User: How can a small helical binder grip a site made mostly of loops, where acidic side chains that favor water lie among nonpolar ones? The target is a DUF866-domain-containing protein from Debaryomycetaceae.

Target sequence: MLTYILQASAVLKNVTGLQPVDTMAYPFDYKFIVKCTGCKTEHNNPVEMNRFDKFEITGFRREANFLFKCRECRRERYATLTRLPNKIDQDGCQTPILKISTHGIELLEFIPDDQFECQSSLSQRVIQEIGLEEGEWYDFDEEGNGDVGIHDVKWEIVLSR

Starting minibinder: GKIAERAVKEGEELAKKAEEILKKAAKGEADYDFLSDFKKELKKRAFILYRIGTPATQAMNAEIDELTRKVRSYM

This is the structural model for those sequences.
């Protein structure tokens, strides 16, 4: 079993508290390019994991957030996700977001293909429905009468010790 | 109210569409990008139902959440 940390940095303009929208009411779908460690096959399509899906692991009386049956070796693979209590608030600082414990899965790349949120420093308004697929997002905060933005978003997957 | 009744009706229509898409996915007839986009549509609908918060919209929300999980399983 391996444990990974998903971490991120960004440059923020007039916003704070950048994080995934990731609640029971709106789970974030964490999308990864993965490789089976048994047969060493990299899968063509990304997989999606969220913190609120529950799957029973075959032969165990335990649950995981994600189950994946390898197309090649047909072995059951699983992962458990834990949201870490951090938000992206400082430019250039890698911030741990998610802990991923895996069985039989190697995480190769994270794809930010879901919604993010932050708070405007100008108006204190919470801004949701932020897409970061291109590593950037810009808007005008009408209530605060100024520009807000996020850019230079960098994601890293690191093996936890 | 009227808002809750409309949201449930729209949820029911989306659920029917989801059942049809799941049948195609089970036959291998749905591509990843299509399923991914449809899953996002289901999630947005579920959030609307959740925010309204009546017993009827909560029941519909639960059905939409289950369909979302099924769609994800074919991705």
């Amino acid at each position: 079993m391996l444990t990974y940390i998903l971490q991120a940095s960004a440059v923020l303009k007039n916003v704070t508290g950048l994080q995934p929208v990731d609640t029971m009411a709106y789970p974030f779908d964490y999308k990864f390019i993965v490789k089976c460690t048994g047969c060493k096959t990299e899968h063509n399509n990304p997989v999606e994991m969220n913190r609120f899906d529950k799957f029973e692991i075959t032969g165990f009386r335990r649950e995981a957030n994600f189950l994946f049956k390898c197309r090649e070796c047909r072995r059951e693979r699983y992962a458990t996700l834990t949201r870490l209590p951090n938000k992206i608030d400082q430019d250039g600082c890698q911030t741990p977001i998610l802990k991923i414990s895996t069985h039989g899965i190697e995480l190769l790349e994270f794809i930010p293909d879901d919604q993010f949120e932050c708070q405007s420093s100008l108006s204190q308004r919470v801004i949701q429905e932020i897409g970061l697929e291109e590593g950037e997002w810009y808007d005008f905060d009408e209530e605060g009468n100024g520009d807000v933005g996020i850019h230079d978003v960098k994601w890293e997957i690191v093996l936890s010790r | 109210g009227k808002i809750a009744e409309r949201a449930v009706k729209e949820g029911e229509e989306l659920a029917k569409k989801a059942e049809e898409i799941l049948k195609k996915a089970a036959k291998g007839e749905a591509d990843y990008d299509f399923l991914s986009d449809f899953k996002k549509e289901l999630k947005k609908r579920a959030f609307i139902l959740y925010r309204i918060g009546t017993p009827a919209t909560q029941a519909m929300n639960a059905e939409i959440d289950e369909l979302t999980r099924k769609v994800r399983s074919y991705m």

Advisor: It has to compensate for the water it displaces from charged groups and exposed backbone. All structures and binding outcomes here come from computation, not measurement. In the starting model, the binder meets the target through helix 2 and the end of helix 3.

User: What do F47M and R72N do together?

Advisor: F47, on helix 2, rests against target A25 and Y26. R72, on helix 3, forms salt bridges with target D29 and D53 and touches E48. The variant comes out behind in the prediction, so the start remains the running best. The model cannot place it reliably. Losing the aromatic ring, the positive charge or both could be responsible.

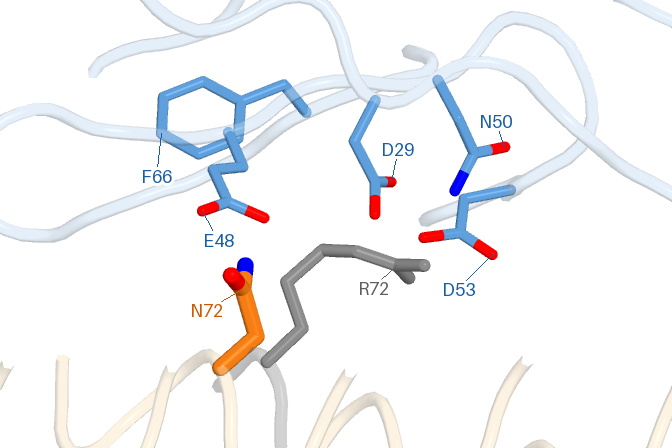
R72N is shown near target D29, E48 and D53, with the old side chain gray, the new one orange and target residues blue. Throughout, dashed lines are the polar contacts of just the one model drawn; the text follows the consensus of the predictions, so the two can differ.

User: What about R45Q with L49N?

Advisor: Both sit on helix 2 without lasting target contact. Predicted binding is essentially unchanged, and the pair is not kept. Neither new amide reaches the target, which may explain the indifference.

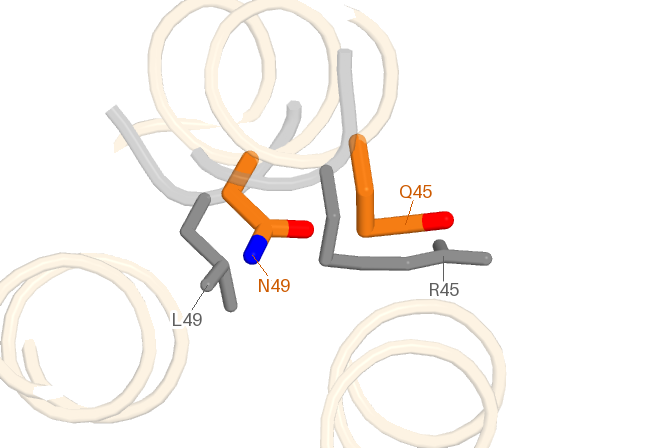
R45Q and L49N are shown, with no target residue near enough to draw.

User: And R45Q alone?

Advisor: This removes the same unengaged arginine, and the variant is about level with the start by the score. Q45 finds no partner either, so this charge seems dispensable. The start stays in place.

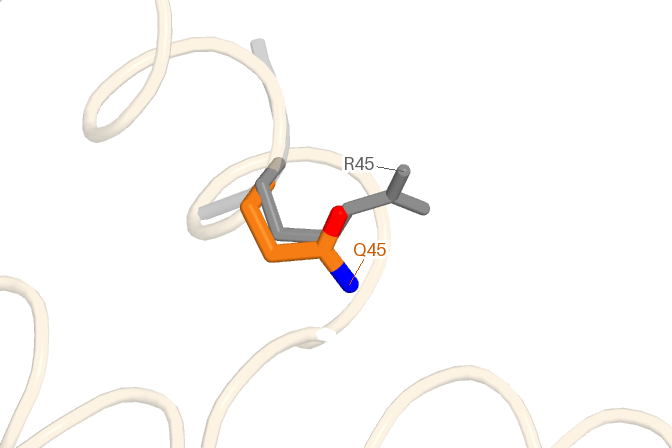
R45Q appears with no target residue in range.

User: How do A30V and A59E fare?

Advisor: A30 lies in a binder loop and A59 on helix 3, neither in steady contact with the target. The variant comes out ahead in the prediction and becomes the running best. V30 and E59 also stay off the target, so contacts do not explain the gain, and neither edit can be credited alone.

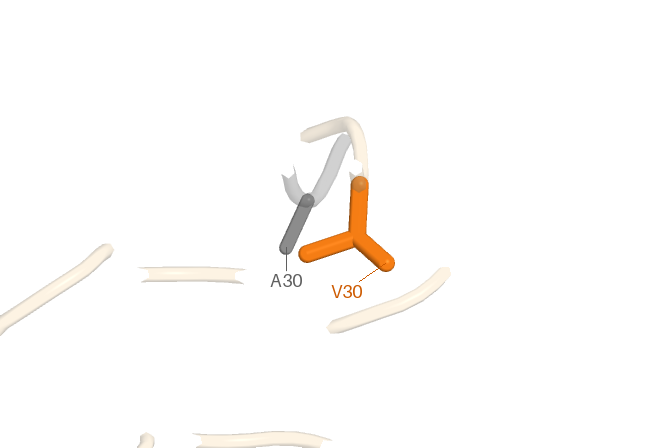
A30V is shown without any nearby target residue.

User: What happens with D33K and D65N?

Advisor: These aspartates, on helices 2 and 3 respectively, have no regular target partner. Predicted binding is stronger, and both edits are carried forward. K33 remains unengaged, but N65 hydrogen-bonds to the backbone of target M24 and A25. Binder N61 gains a bond to the A25 backbone too, and F47 reaches target Q128 and E129, while binder S36 loses its bond to target K31. An amide can donate hydrogen bonds that a carboxylate cannot, and both edits make the binder more positive toward an acidic site. Either effect could contribute.

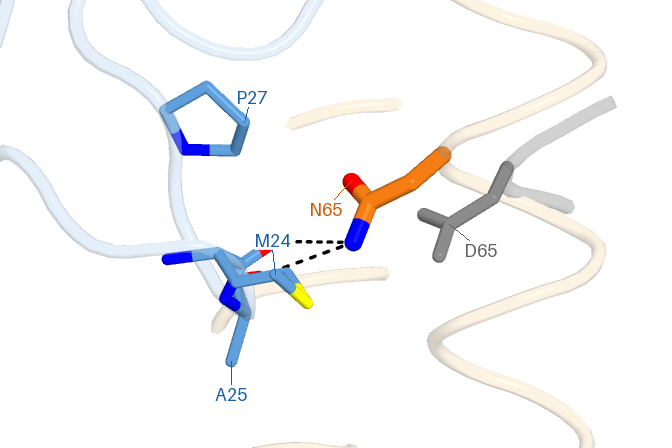
D65N is shown beside target M24, A25 and P27.

User: What does K43L do?

Advisor: K43, on helix 2, forms salt bridges with target D29 and D114, hydrogen-bonds to the P27 backbone and lies against Y26. The variant is far less likely to bind, by the model, and is dropped. No dependable bound arrangement emerges. Leucine offers hydrocarbon but lacks the ammonium group that probably ties those polar partners together.

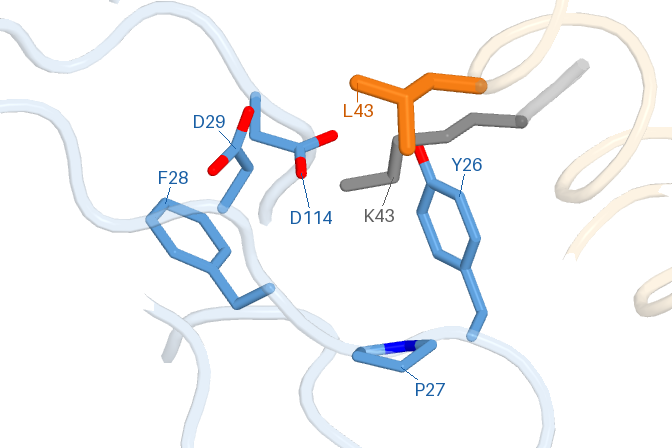
K43L is shown among target Y26, P27, D29 and D114.

User: How about A26P with K39S?

Advisor: Binder A26, on helix 1, is off the interface, while K39, on helix 2, pairs with target D29 and E48. Predicted binding is greatly reduced, so neither edit stays. P26 makes no contact, S39 only grazes target E48, and binder N65 loses its bond to target M24, although A46 and Y50 now meet target Y26. The lost salt bridges may be the cause, but proline could also disrupt helix 1.

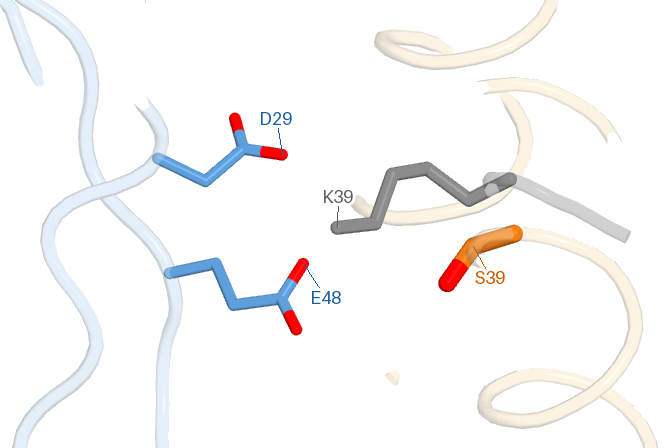
K39S is shown with target D29 and E48.

User: And K43Y with N61W?

Advisor: K43 holds target D29 and D114, and N61, on helix 3, touches target A25 and bonds to its backbone. This variant falls far behind the running best in the prediction. Its position on the target is uncertain. Removing the lysine's charge may be enough to explain that, though the bulky tryptophan could add to it.

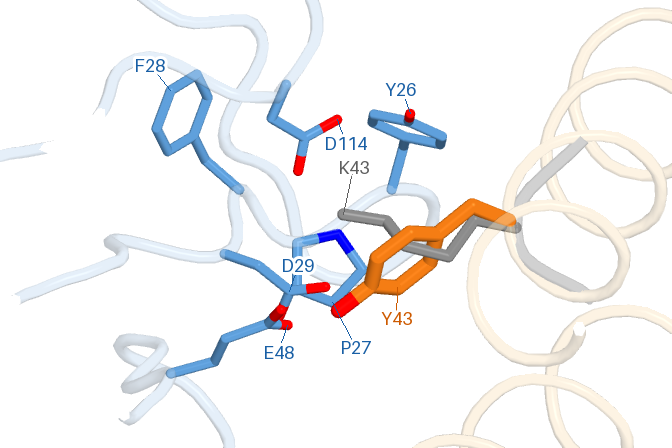
K43Y is overlaid on the earlier design's pose, near target Y26, D29 and D114.

User: What comes of F47K and Y50F?

Advisor: On helix 2, F47 contacts target Y26, Q115, Q128 and E129, and Y50 touches target A25. Predicted binding is much weaker, and the running best stands. K47 keeps target Y26 and forms a salt bridge with E129, and F50 lies against A25 and Y26, but binder N61 lets go of A25. A charge pair apparently cannot replace the ring's broad packing, although the missing hydroxyl at position 50 may also matter.

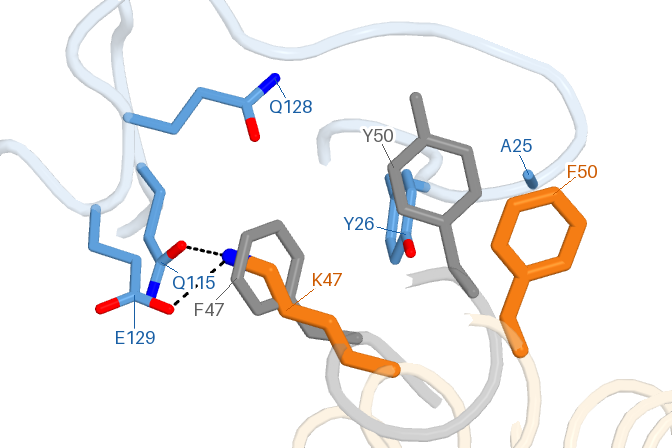
F47K and Y50F are shown with target A25, Y26, Q115, Q128 and E129.

User: What about Y32T and N61F?

Advisor: Y32, early in helix 2, leans on target N45 and P46, while N61 bonds to the target's A25 backbone. The variant is inferior by the score and is set aside. T32 loses contact, and F61 touches A25 without a hydrogen bond. Binder N65 also loses its backbone bonds, though S36 gains a bond to target E48. Both reduced packing and lost hydrogen bonds are plausible causes.

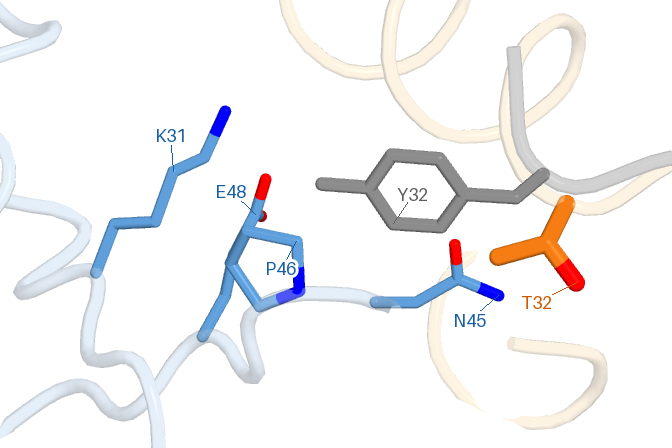
Y32T is shown near target K31, N45, P46 and E48.

User: And Y32T with N61H?

Advisor: The same contacts are at stake, with target N45, P46 and A25. Predicted binding is weaker than for the running best. T32 just brushes N45, and H61 preserves the A25 backbone bond, but binder N65 loses its own bond there. The shared Y32T edit is a suspect, yet neither variant separates it from a change at position 61.

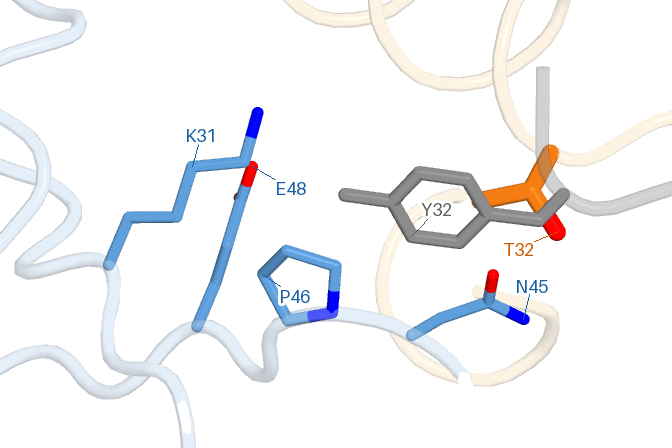
Y32T appears with target N45 and P46, alongside K31 and E48.

User: What does Q58K do?

Advisor: Q58, on helix 3, has no persistent target contact. The variant is less likely to bind, by the model, and is not kept. K58 has no partner either, but contacts slip between binder N61 and target A25, N65 and target M24, and R72 and target D29. The effect looks indirect, and suggests that extra positive charge does not help everywhere.

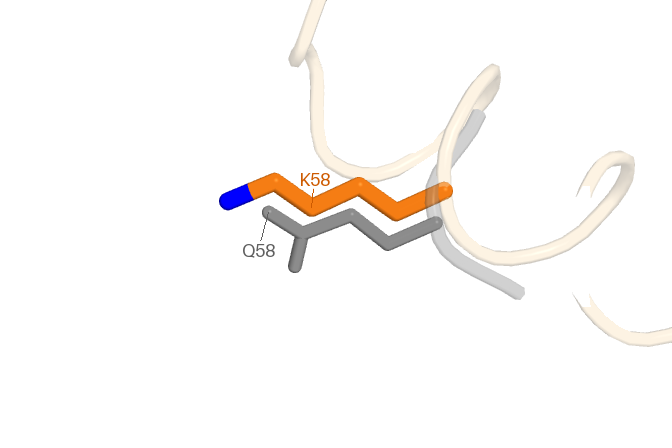
Q58K is shown with no target residue close by.

User: How does K43E fare?

Advisor: The lysine sits between target D29 and D114 and bonds to the P27 backbone. Predicted binding is sharply reduced, so K43 stays. The model finds no convincing complex, and glutamate would presumably repel both aspartates. Like leucine and tyrosine, it lacks the positive charge this spot appears to need.

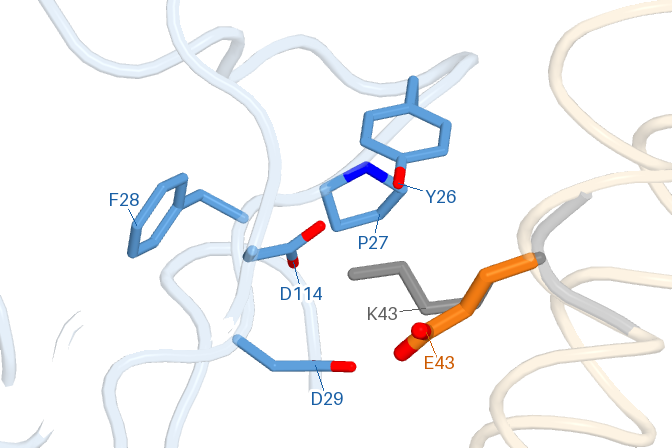
K43E is laid onto the earlier design's pose beside target P27, D29 and D114.

User: What about L49N alone?

Advisor: L49, on helix 2, does not engage the target. The variant is superior by the score and becomes the running best. N49 makes no contact itself, but binder A46 now meets target Y26, and Y50 reaches target V21 and T23. Some contacts go, including binder K40's salt bridge to target D113 and Y32's packing against target P46. The helix may settle differently. The same edit made no clear difference alongside R45Q in the starting design, so its value seems to depend on the surrounding sequence.

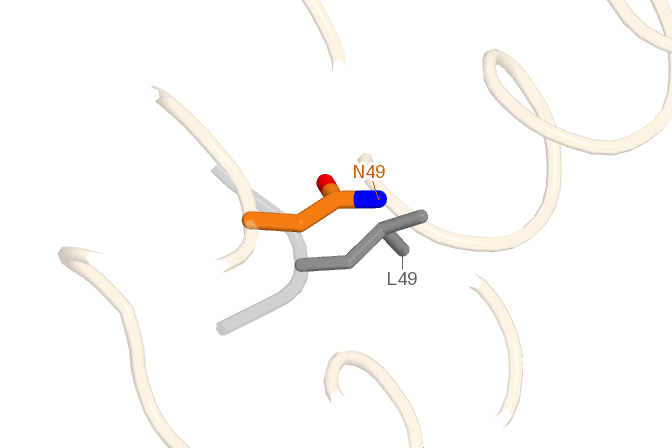
L49N is shown, with the target too distant to draw.

User: What happens with F47S and Y50E?

Advisor: F47 now nestles among target V21, Y26, Q115, Q128 and E129. Y50 covers target V21, T23 and Y26 and hydrogen-bonds to Q128. The variant comes out far behind in the prediction and is discarded. S47 scarcely reaches Y26 and E129, E50 retains only Y26, and binder N61 and N65 lose their bonds to the target backbone. Removing both rings probably strips away packing that also positions helix 3.

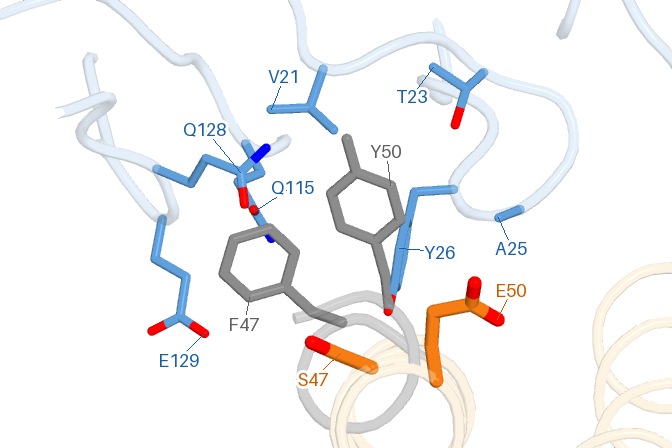
F47S and Y50E are shown with target V21, T23, Y26, Q128 and E129.

User: And M75Q?

Advisor: M75, at the binder's C-terminus, only skims target N45 and E48. Predicted binding is about the same, so methionine stays. Q75 lies against target V47 and F66 and bonds to the E48 backbone, and binder Y32 gains a bond to the target's P46 backbone, while K39 loses its salt bridge to target D29. The gains and the loss may cancel.

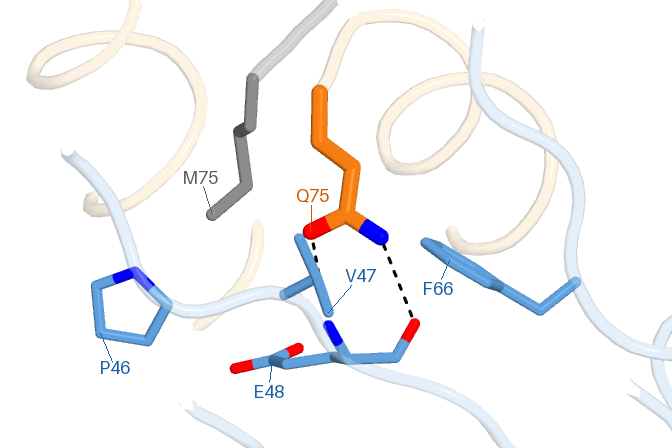
M75Q is shown near target P46, V47, E48 and F66.

User: What does F47D do?

Advisor: It replaces the ring lodged among target V21, Y26, Q115, Q128 and E129. By the model, the variant is much less likely to bind, and F47 is retained. D47 still touches Y26 but puts a negative charge near E129, while binder A46 loses target Y26 and Y50 loses target T23. This single edit shows that position 47 matters in itself. Lost aromatic packing would fit methionine, lysine and serine too, with repulsion a likely extra cost here.

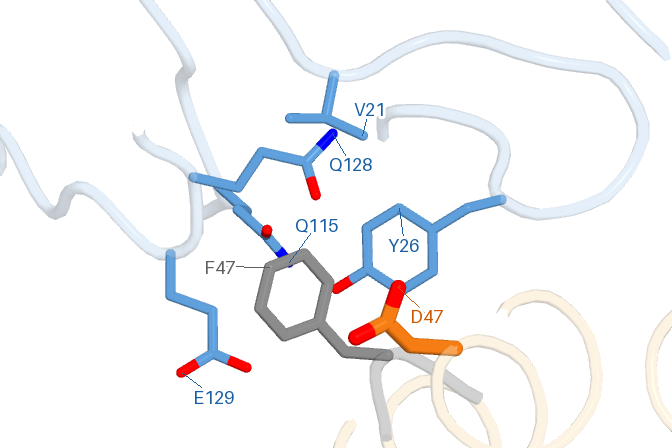
F47D is shown among target V21, Y26, Q115, Q128 and E129.

User: Which design is best overall?

Advisor: The one carrying A30V, D33K, L49N, A59E and D65N. Its predicted binding is far stronger than the start's, and its interface is modelled with confidence.

Final sequence: GKIAERAVKEGEELAKKAEEILKKAAKGEVDYKFLSDFKKELKKRAFINYRIGTPATQEMNAEINELTRKVRSYM

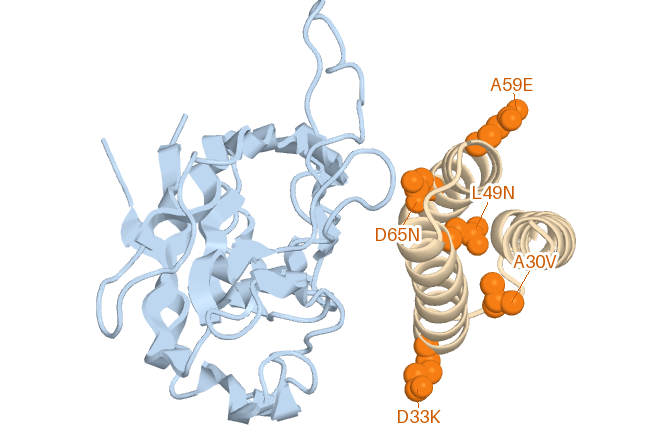
The whole final complex is shown with the target pale blue, the binder pale orange and side chains that differ from the start as orange spheres.

User: What does this target want from a binder?

Advisor: The predictions favor positive side chains placed directly against its acids. The clearest case is binder K43, between target D29 and D114. Binder K39 pairs with target D29 and E48, and R72 with those and D53, though each was changed only alongside another edit. Binder R51 adds a salt bridge to target E129, and R69 rests on target D53 and F55, both untested.

They also favor aromatic packing around target V21 and Y26, from binder F47 and probably Y50, with Y32 possibly helping at target N45. Small amides at binder positions 61 and 65 suit the backbone of target M24 and A25.

The predictions argue against neutralizing or reversing K43, trading F47's ring for a small or charged side chain, and assuming that any added positive charge or contact will help. Positions off the interface can also shift predicted binding, so an edit that seems neutral in one design may deserve another try in the next.